The target is a cyclin-dependent kinase from Eurotiomycetidae, possibly just one domain of it.

Target sequence: MQLLDVIEDSAEKDSDHGMVLEWFPETLWEARENGRLASFGFAGIRKIMKDVLKGIQELHAEGVIHLDIKAQNILLNGRSAKLSDLGSAWPASPPSIGTAQPMPYRSPEILFGLQWSKEVDIWGWGMVYLHMIQACLRPDIWGLYDQLPDESTLNMALYEERVRCDIFHDFRLNSIPYYQQCKDRWPELDPEREETTIRSILEYLQFPEQDIYLLERVLVPDPGARPTAKEILDNGWLDM

Starting nanobody, numbered sequentially along the chain: EVQLVESGGGLVQAGGSLRLSCVASGIRVRYRLLAWYRQPPGNERDWVATIFSSVTDAADSVKGRFTVSRDNAKNTLYLQMNSLEPEDTATYYCWDEEKDIWGQGTLVTVSS

All structures and binding outcomes here are computational predictions, and none has been measured.

## Variant 1: positions 31, 52 and 97

With leucine in place of Tyr31 (CDR1), methionine in place of Phe52 (CDR2) and lysine in place of Glu97 (CDR3), predicted recognition of the target is poorer. Neither this variant nor the starting nanobody docks convincingly, so contacts cannot explain the drop. The start remains the current lead.

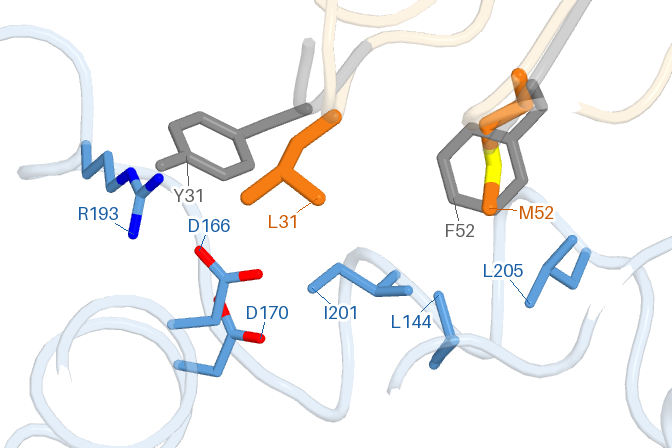
Leucine in place of Tyr31 and methionine in place of Phe52, with the old binder overlaid on the new pose: old side chains are gray, new ones orange, and target residues, including Asp166 and Arg193, blue. Only one of the repeated predictions is pictured each time, with dashes for its possible hydrogen bonds; the text counts only contacts that most of the models share.

## Variant 2: position 52

Taken on its own, lysine in place of Phe52 appears to disfavor predicted binding. An aromatic ring gives way to a flexible, charged chain, but without a reliable pose the cause is unclear. The edit is dropped.

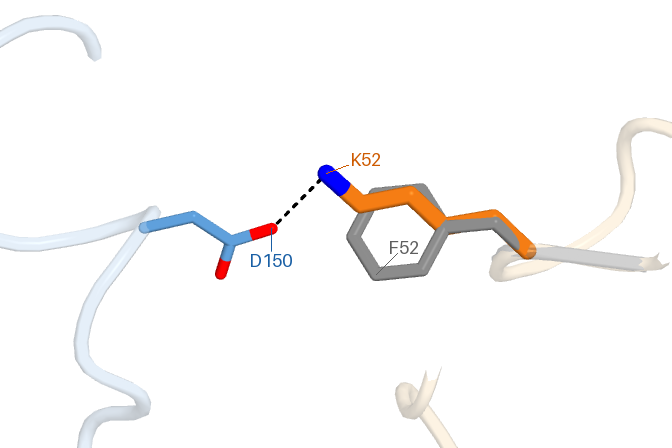
Lysine in place of Phe52 with target Asp150, the old binder overlaid on the new pose.

## Variant 3: position 30

Tryptophan in place of Arg30, within CDR1, has a roughly neutral influence on predicted binding. The new ring rests against target Glu188, where the start had no dependable contacts. That brings no clear gain, and Arg30 stays.

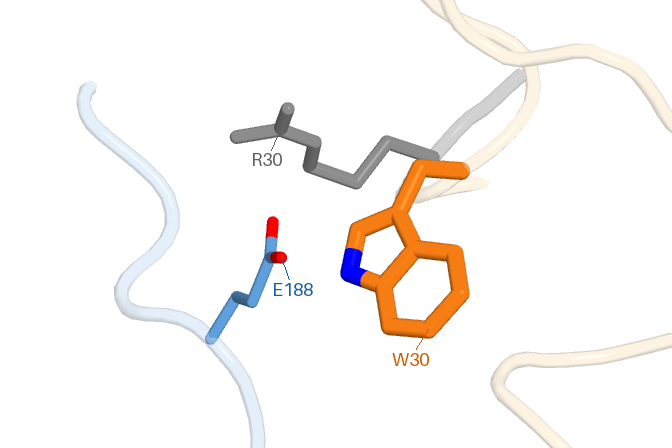
Tryptophan in place of Arg30, beside target Glu188.

## Variant 4: positions 31, 55 and 57

With phenylalanine in place of Tyr31, leucine in place of Val55 and asparagine in place of Asp57, modelled recognition is poorer. These edits remove a hydroxyl from CDR1, and add a carbon and remove a charge in CDR2. The pose stays uncertain, no single edit can be blamed, and the set is discarded.

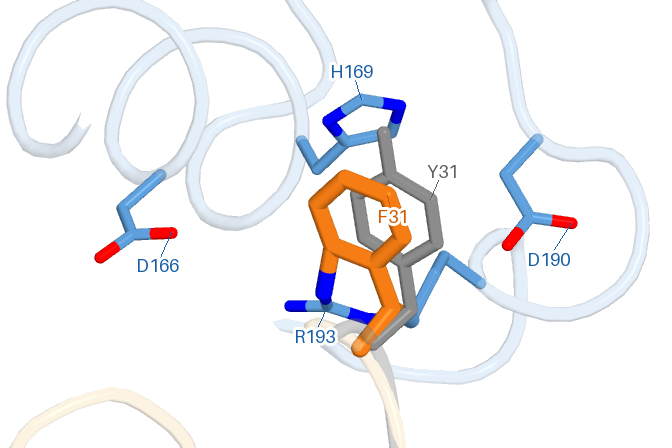
Phenylalanine in place of Tyr31 with target Asp166, His169, Asp190 and Arg193, the old binder overlaid on the new pose.

## Variant 5: position 33

On its own, asparagine in place of Leu33 appears about neutral for predicted binding. The start has no settled placement to compare with, and the new CDR1 amide only grazes target Thr196, probably too lightly to matter. Leu33 stays.

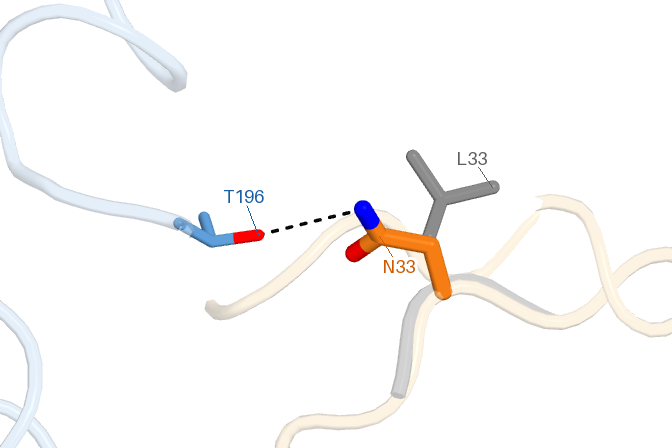
Asparagine in place of Leu33, near target Thr196.

## Variant 6: positions 52, 54 and 55

Leucine in place of Phe52, threonine in place of Ser54 and isoleucine in place of Val55, all within CDR2, together disfavor computed binding. The loop loses a ring and gains a little bulk elsewhere, but docking remains too uncertain to say what hurts. The start is still the current lead.

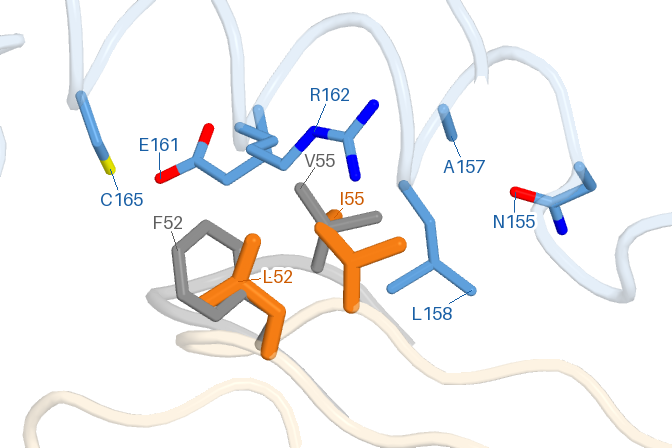
Isoleucine in place of Val55 and leucine in place of Phe52, with target Ala157, Leu158, Glu161 and Arg162.

## Variant 7: position 31

With only phenylalanine in place of Tyr31, predicted recognition is better. The previously unsettled nanobody now takes a defined pose, with Phe31 against the target loop of Glu188, Leu189, Asp190 and Pro191. A ring without a hydroxyl may be easier to bury there. This becomes the current lead, and it suggests that the trouble in variant 4 came from one or both CDR2 edits.

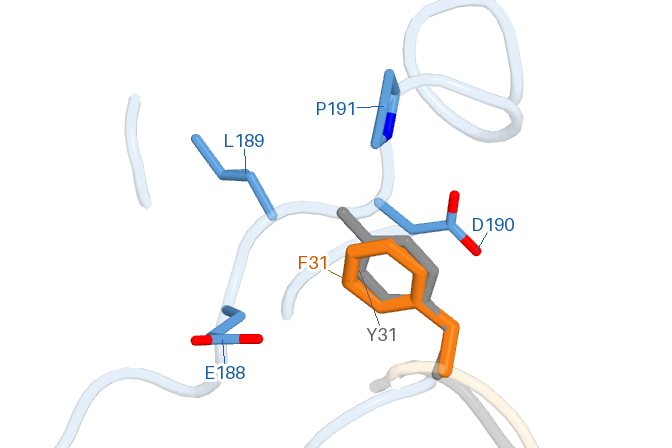
Phenylalanine in place of Tyr31, with target Glu188, Leu189, Asp190 and Pro191.

## Variant 8: position 53

Taken alone, arginine in place of Ser53 appears to strongly disfavor predicted binding. In the current lead, this CDR2 serine sits against target Glu161 and hydrogen-bonds to it, whereas the variant has no credible pose. Arginine might seem a natural partner for glutamate, but it is probably too long for this spot. Ser53 stays.

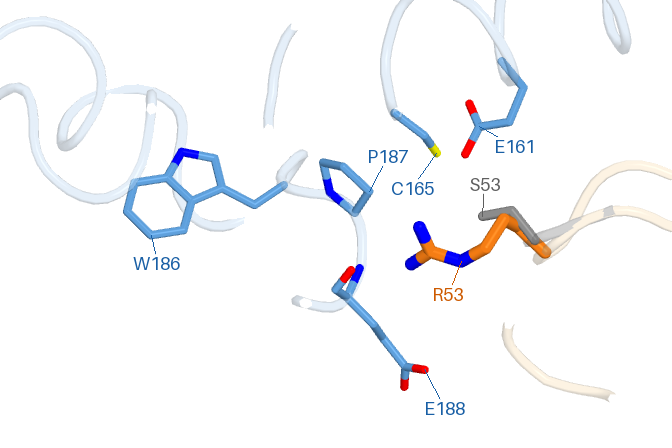
Arginine in place of Ser53, overlaid on the earlier pose with target Glu161, Cys165 and Trp186.

## Variant 9: positions 53, 57 and 100

Arginine in place of Ser53, asparagine in place of Asp57 and asparagine in place of Asp100 jointly disfavor modelled binding. The defined pose disappears, and with it the hydrogen bonds from binder Ser53 to target Glu161 and from binder Asp57 to target Asn155. Asp100, in CDR3, had no lasting contact. The arginine alone could account for the loss, so this says little about the asparagines. None is kept.

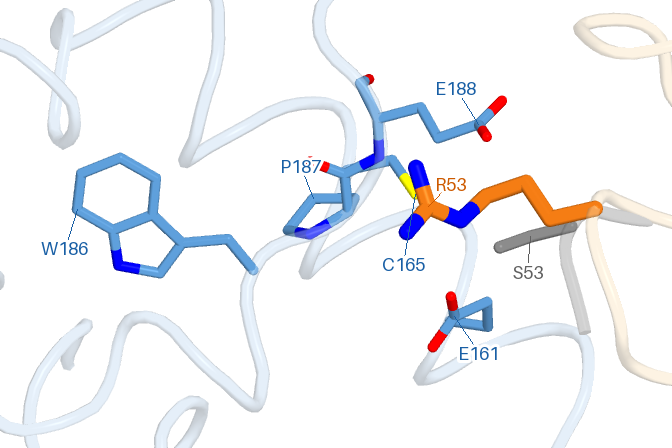
Arginine in place of Ser53, overlaid on the earlier pose with target Glu161, Pro187 and Glu188.

## Variant 10: position 98

With arginine in place of Glu98, computed recognition is better. The CDR3 glutamate had no consistent partner, while the arginine forms a salt bridge with target Asp190. It also comes near the target's positive Arg193, but the attraction seems to outweigh that repulsion. The current lead now carries Phe31 and Arg98.

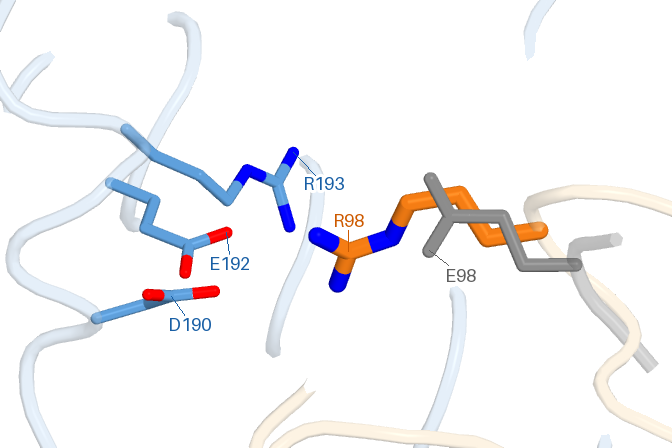
Arginine in place of Glu98, with target Asp190, Glu192 and Arg193.

## Variant 11: position 33

By itself, arginine in place of Leu33 appears highly unfavorable for predicted binding. The binder's leucine makes a hydrophobic contact with target Leu154, and with arginine the nanobody no longer docks reliably. A long, charged side chain is probably hard to accommodate against that nonpolar surface. Leu33 is retained.

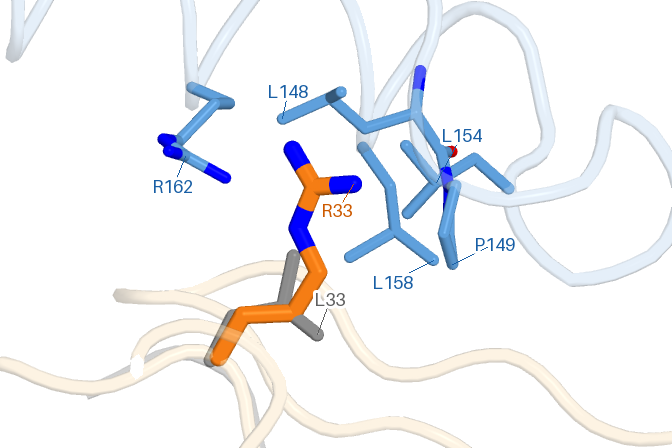
Arginine in place of Leu33, overlaid on the earlier pose with target Leu148, Leu154, Leu158 and Arg162.

## Variant 12: position 52

Tryptophan in place of Phe52, within CDR2, strongly disfavors predicted binding. The phenylalanine lies against Glu161, Arg162 and Cys165 on a target helix, and the variant loses that well-defined pose. Since both side chains are aromatic, the likely problem is the size or shape of the indole. Phe52 stays, and none of its replacements has appeared in an improved variant.

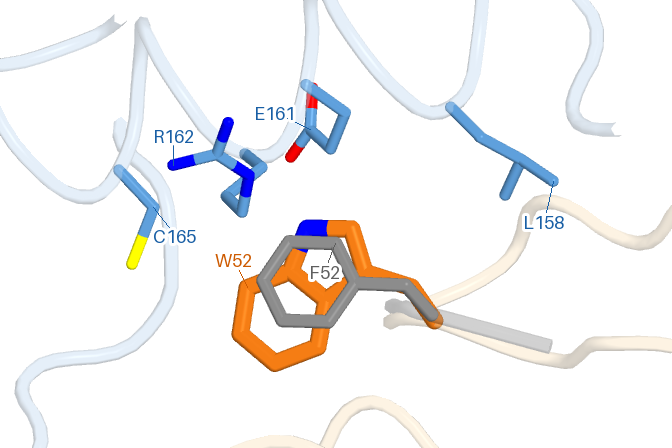
Tryptophan in place of Phe52, with target Leu158, Glu161, Arg162 and Cys165.

## Variant 13: position 50

With glycine in place of Thr50, modelled recognition is essentially intact. The CDR2 threonine hydrogen-bonds to the backbone of target Thr153 and leans on target Leu158, which glycine only brushes.

New contacts elsewhere may compensate: binder Leu33 meets target Arg162, binder Trp47 meets target Leu154, and binder Tyr37 hydrogen-bonds to the backbone of target Asp150. With no net gain, Thr50 stays.

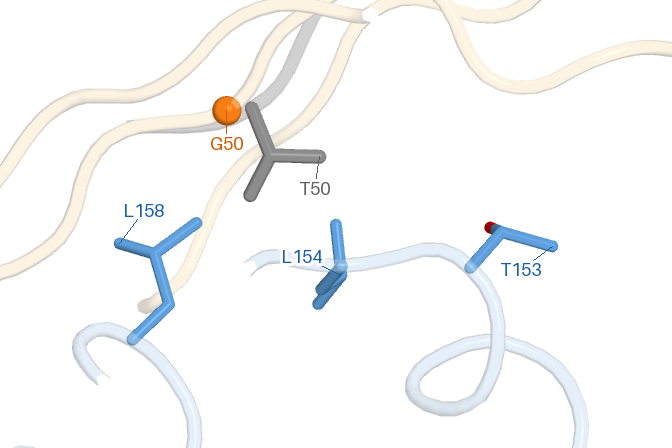
Glycine in place of Thr50, with target Thr153, Leu154 and Leu158.

## Variant 14: positions 53, 55 and 58

Taken together, threonine in place of Ser53, leucine in place of Val55 and valine in place of Ala58 appear to strongly favor predicted binding. Thr53 gives up the serine's hydrogen bond and just skims target Glu161. Leu55 covers the same target residues as valine did (Ala157, Leu158 and Glu161), perhaps more fully. Position 58 has no persistent contact before or after.

Beyond CDR2, binder Leu33 gains contact with target Arg162, Tyr37 hydrogen-bonds to target Thr153, and Trp95 reaches target Leu148, while Phe31 lets go of target Leu189. The gain may reflect a small reseating of the whole nanobody, and no one edit can be credited. All three join the current lead.

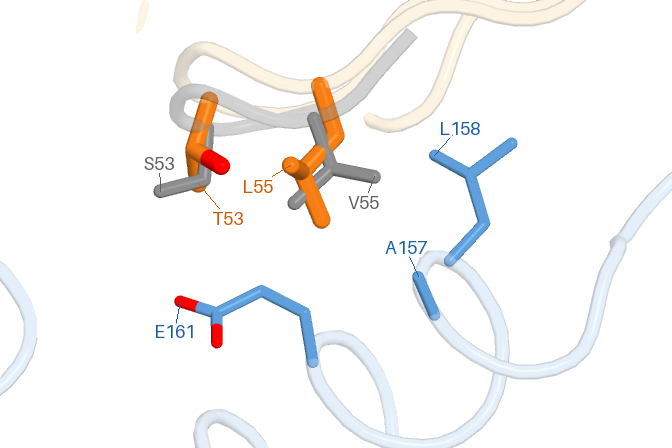
Leucine in place of Val55 and threonine in place of Ser53, with target Ala157, Leu158 and Glu161.

## Variant 15: positions 26, 97 and 98

Threonine in place of Gly26, threonine in place of Glu97 and leucine in place of Arg98 sharply disfavor computed binding. Gly26, in CDR1, has no stable contact. Binder Glu97, however, touches target Leu148 and forms a salt bridge with target Arg162, and in the current lead Arg98 pairs with target Asp166 while lying against target Arg193.

The variant has no trustworthy pose. Removing both CDR3 charges is a plausible cause, though the edits are not separated. All are dropped.

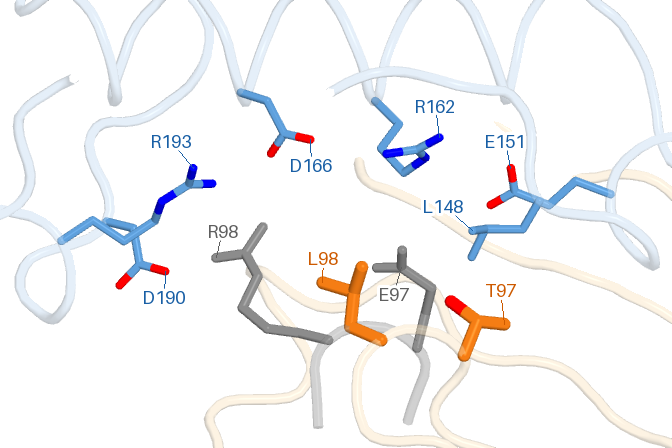
Leucine in place of Arg98 and threonine in place of Glu97, with target Leu148, Arg162, Asp166 and Arg193.

## Variant 16: position 56

With aspartate in place of Thr56, predicted recognition is about the same. Either side chain makes only glancing contact with target Leu158, so this CDR2 position probably has room for a charge without benefiting from it. The current lead keeps Thr56.

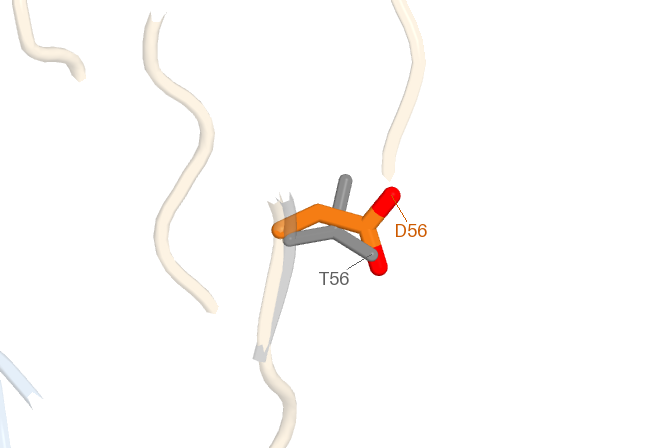
Aspartate in place of Thr56, with no target residue close enough to be drawn.

## Variant 17: positions 32, 53 and 98

In combination, serine in place of Arg32, arginine in place of Thr53 and asparagine in place of Arg98 appear to heavily disfavor modelled binding. Docking becomes unreliable. The edits remove the salt bridges from binder Arg32 to target Glu192 and from binder Arg98 to target Asp166, and they put arginine back where threonine lightly touched target Glu161. Any of these could contribute, and none is kept.

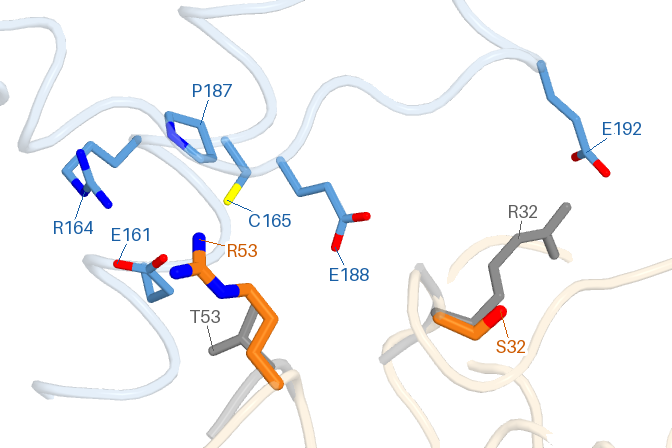
Arginine in place of Thr53 and serine in place of Arg32, overlaid on the earlier pose with target Glu161, Cys165 and Glu192.

## What this target wants

The best design is variant 14, which differs from the start by Phe31, Thr53, Leu55, Val58 and Arg98. It has a confidently modelled interface and is predicted to bind far better than the start.

Final sequence: EVQLVESGGGLVQAGGSLRLSCVASGIRVRFRLLAWYRQPPGNERDWVATIFTSLTDVADSVKGRFTVSRDNAKNTLYLQMNSLEPEDTATYYCWDERKDIWGQGTLVTVSS

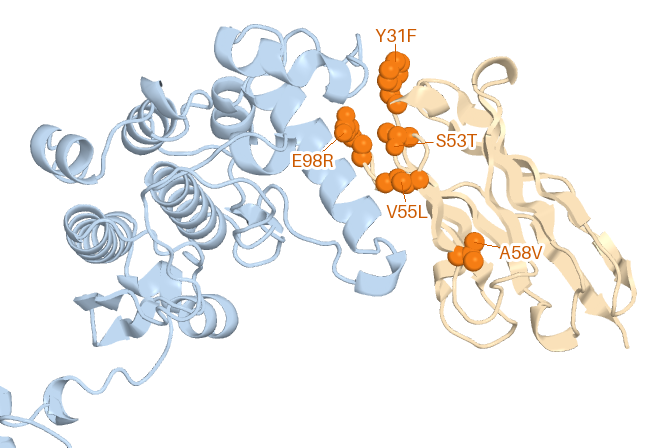
The whole final complex, with the target pale blue, the binder pale orange and side chains that differ from the start as orange spheres.

The predictions favor well-fitted hydrophobic side chains at the core. On the binder, that means Phe31 against the target's Glu188 to Pro191 loop, Phe52 and Leu55 along the helix from Ala157 to Cys165, Leu33 on target Leu154 and Arg162, and Trp95 on target Leu148. Framework Trp47 adds contact with target Ser152 and Thr153.

Complementary charges accompany this packing: binder Arg30, Arg32 and Arg98 pair with target Glu188, Glu192 and Asp166, respectively, and binder Glu97 pairs with target Arg162. Of these, only Arg98 has its benefit shown by a single edit. Binder Tyr37 and Thr50 hydrogen-bond to target Thr153, as Asp57 does to target Asn155, although Thr50 seems replaceable and neighboring position 56 looks tolerant too.

The predictions favor keeping binder position 53 small, with serine or threonine. They argue against arginine at 33 or 53, tryptophan or lysine at 52, a return to tyrosine at 31 and, less certainly, removing the charges at 32, 97 and 98.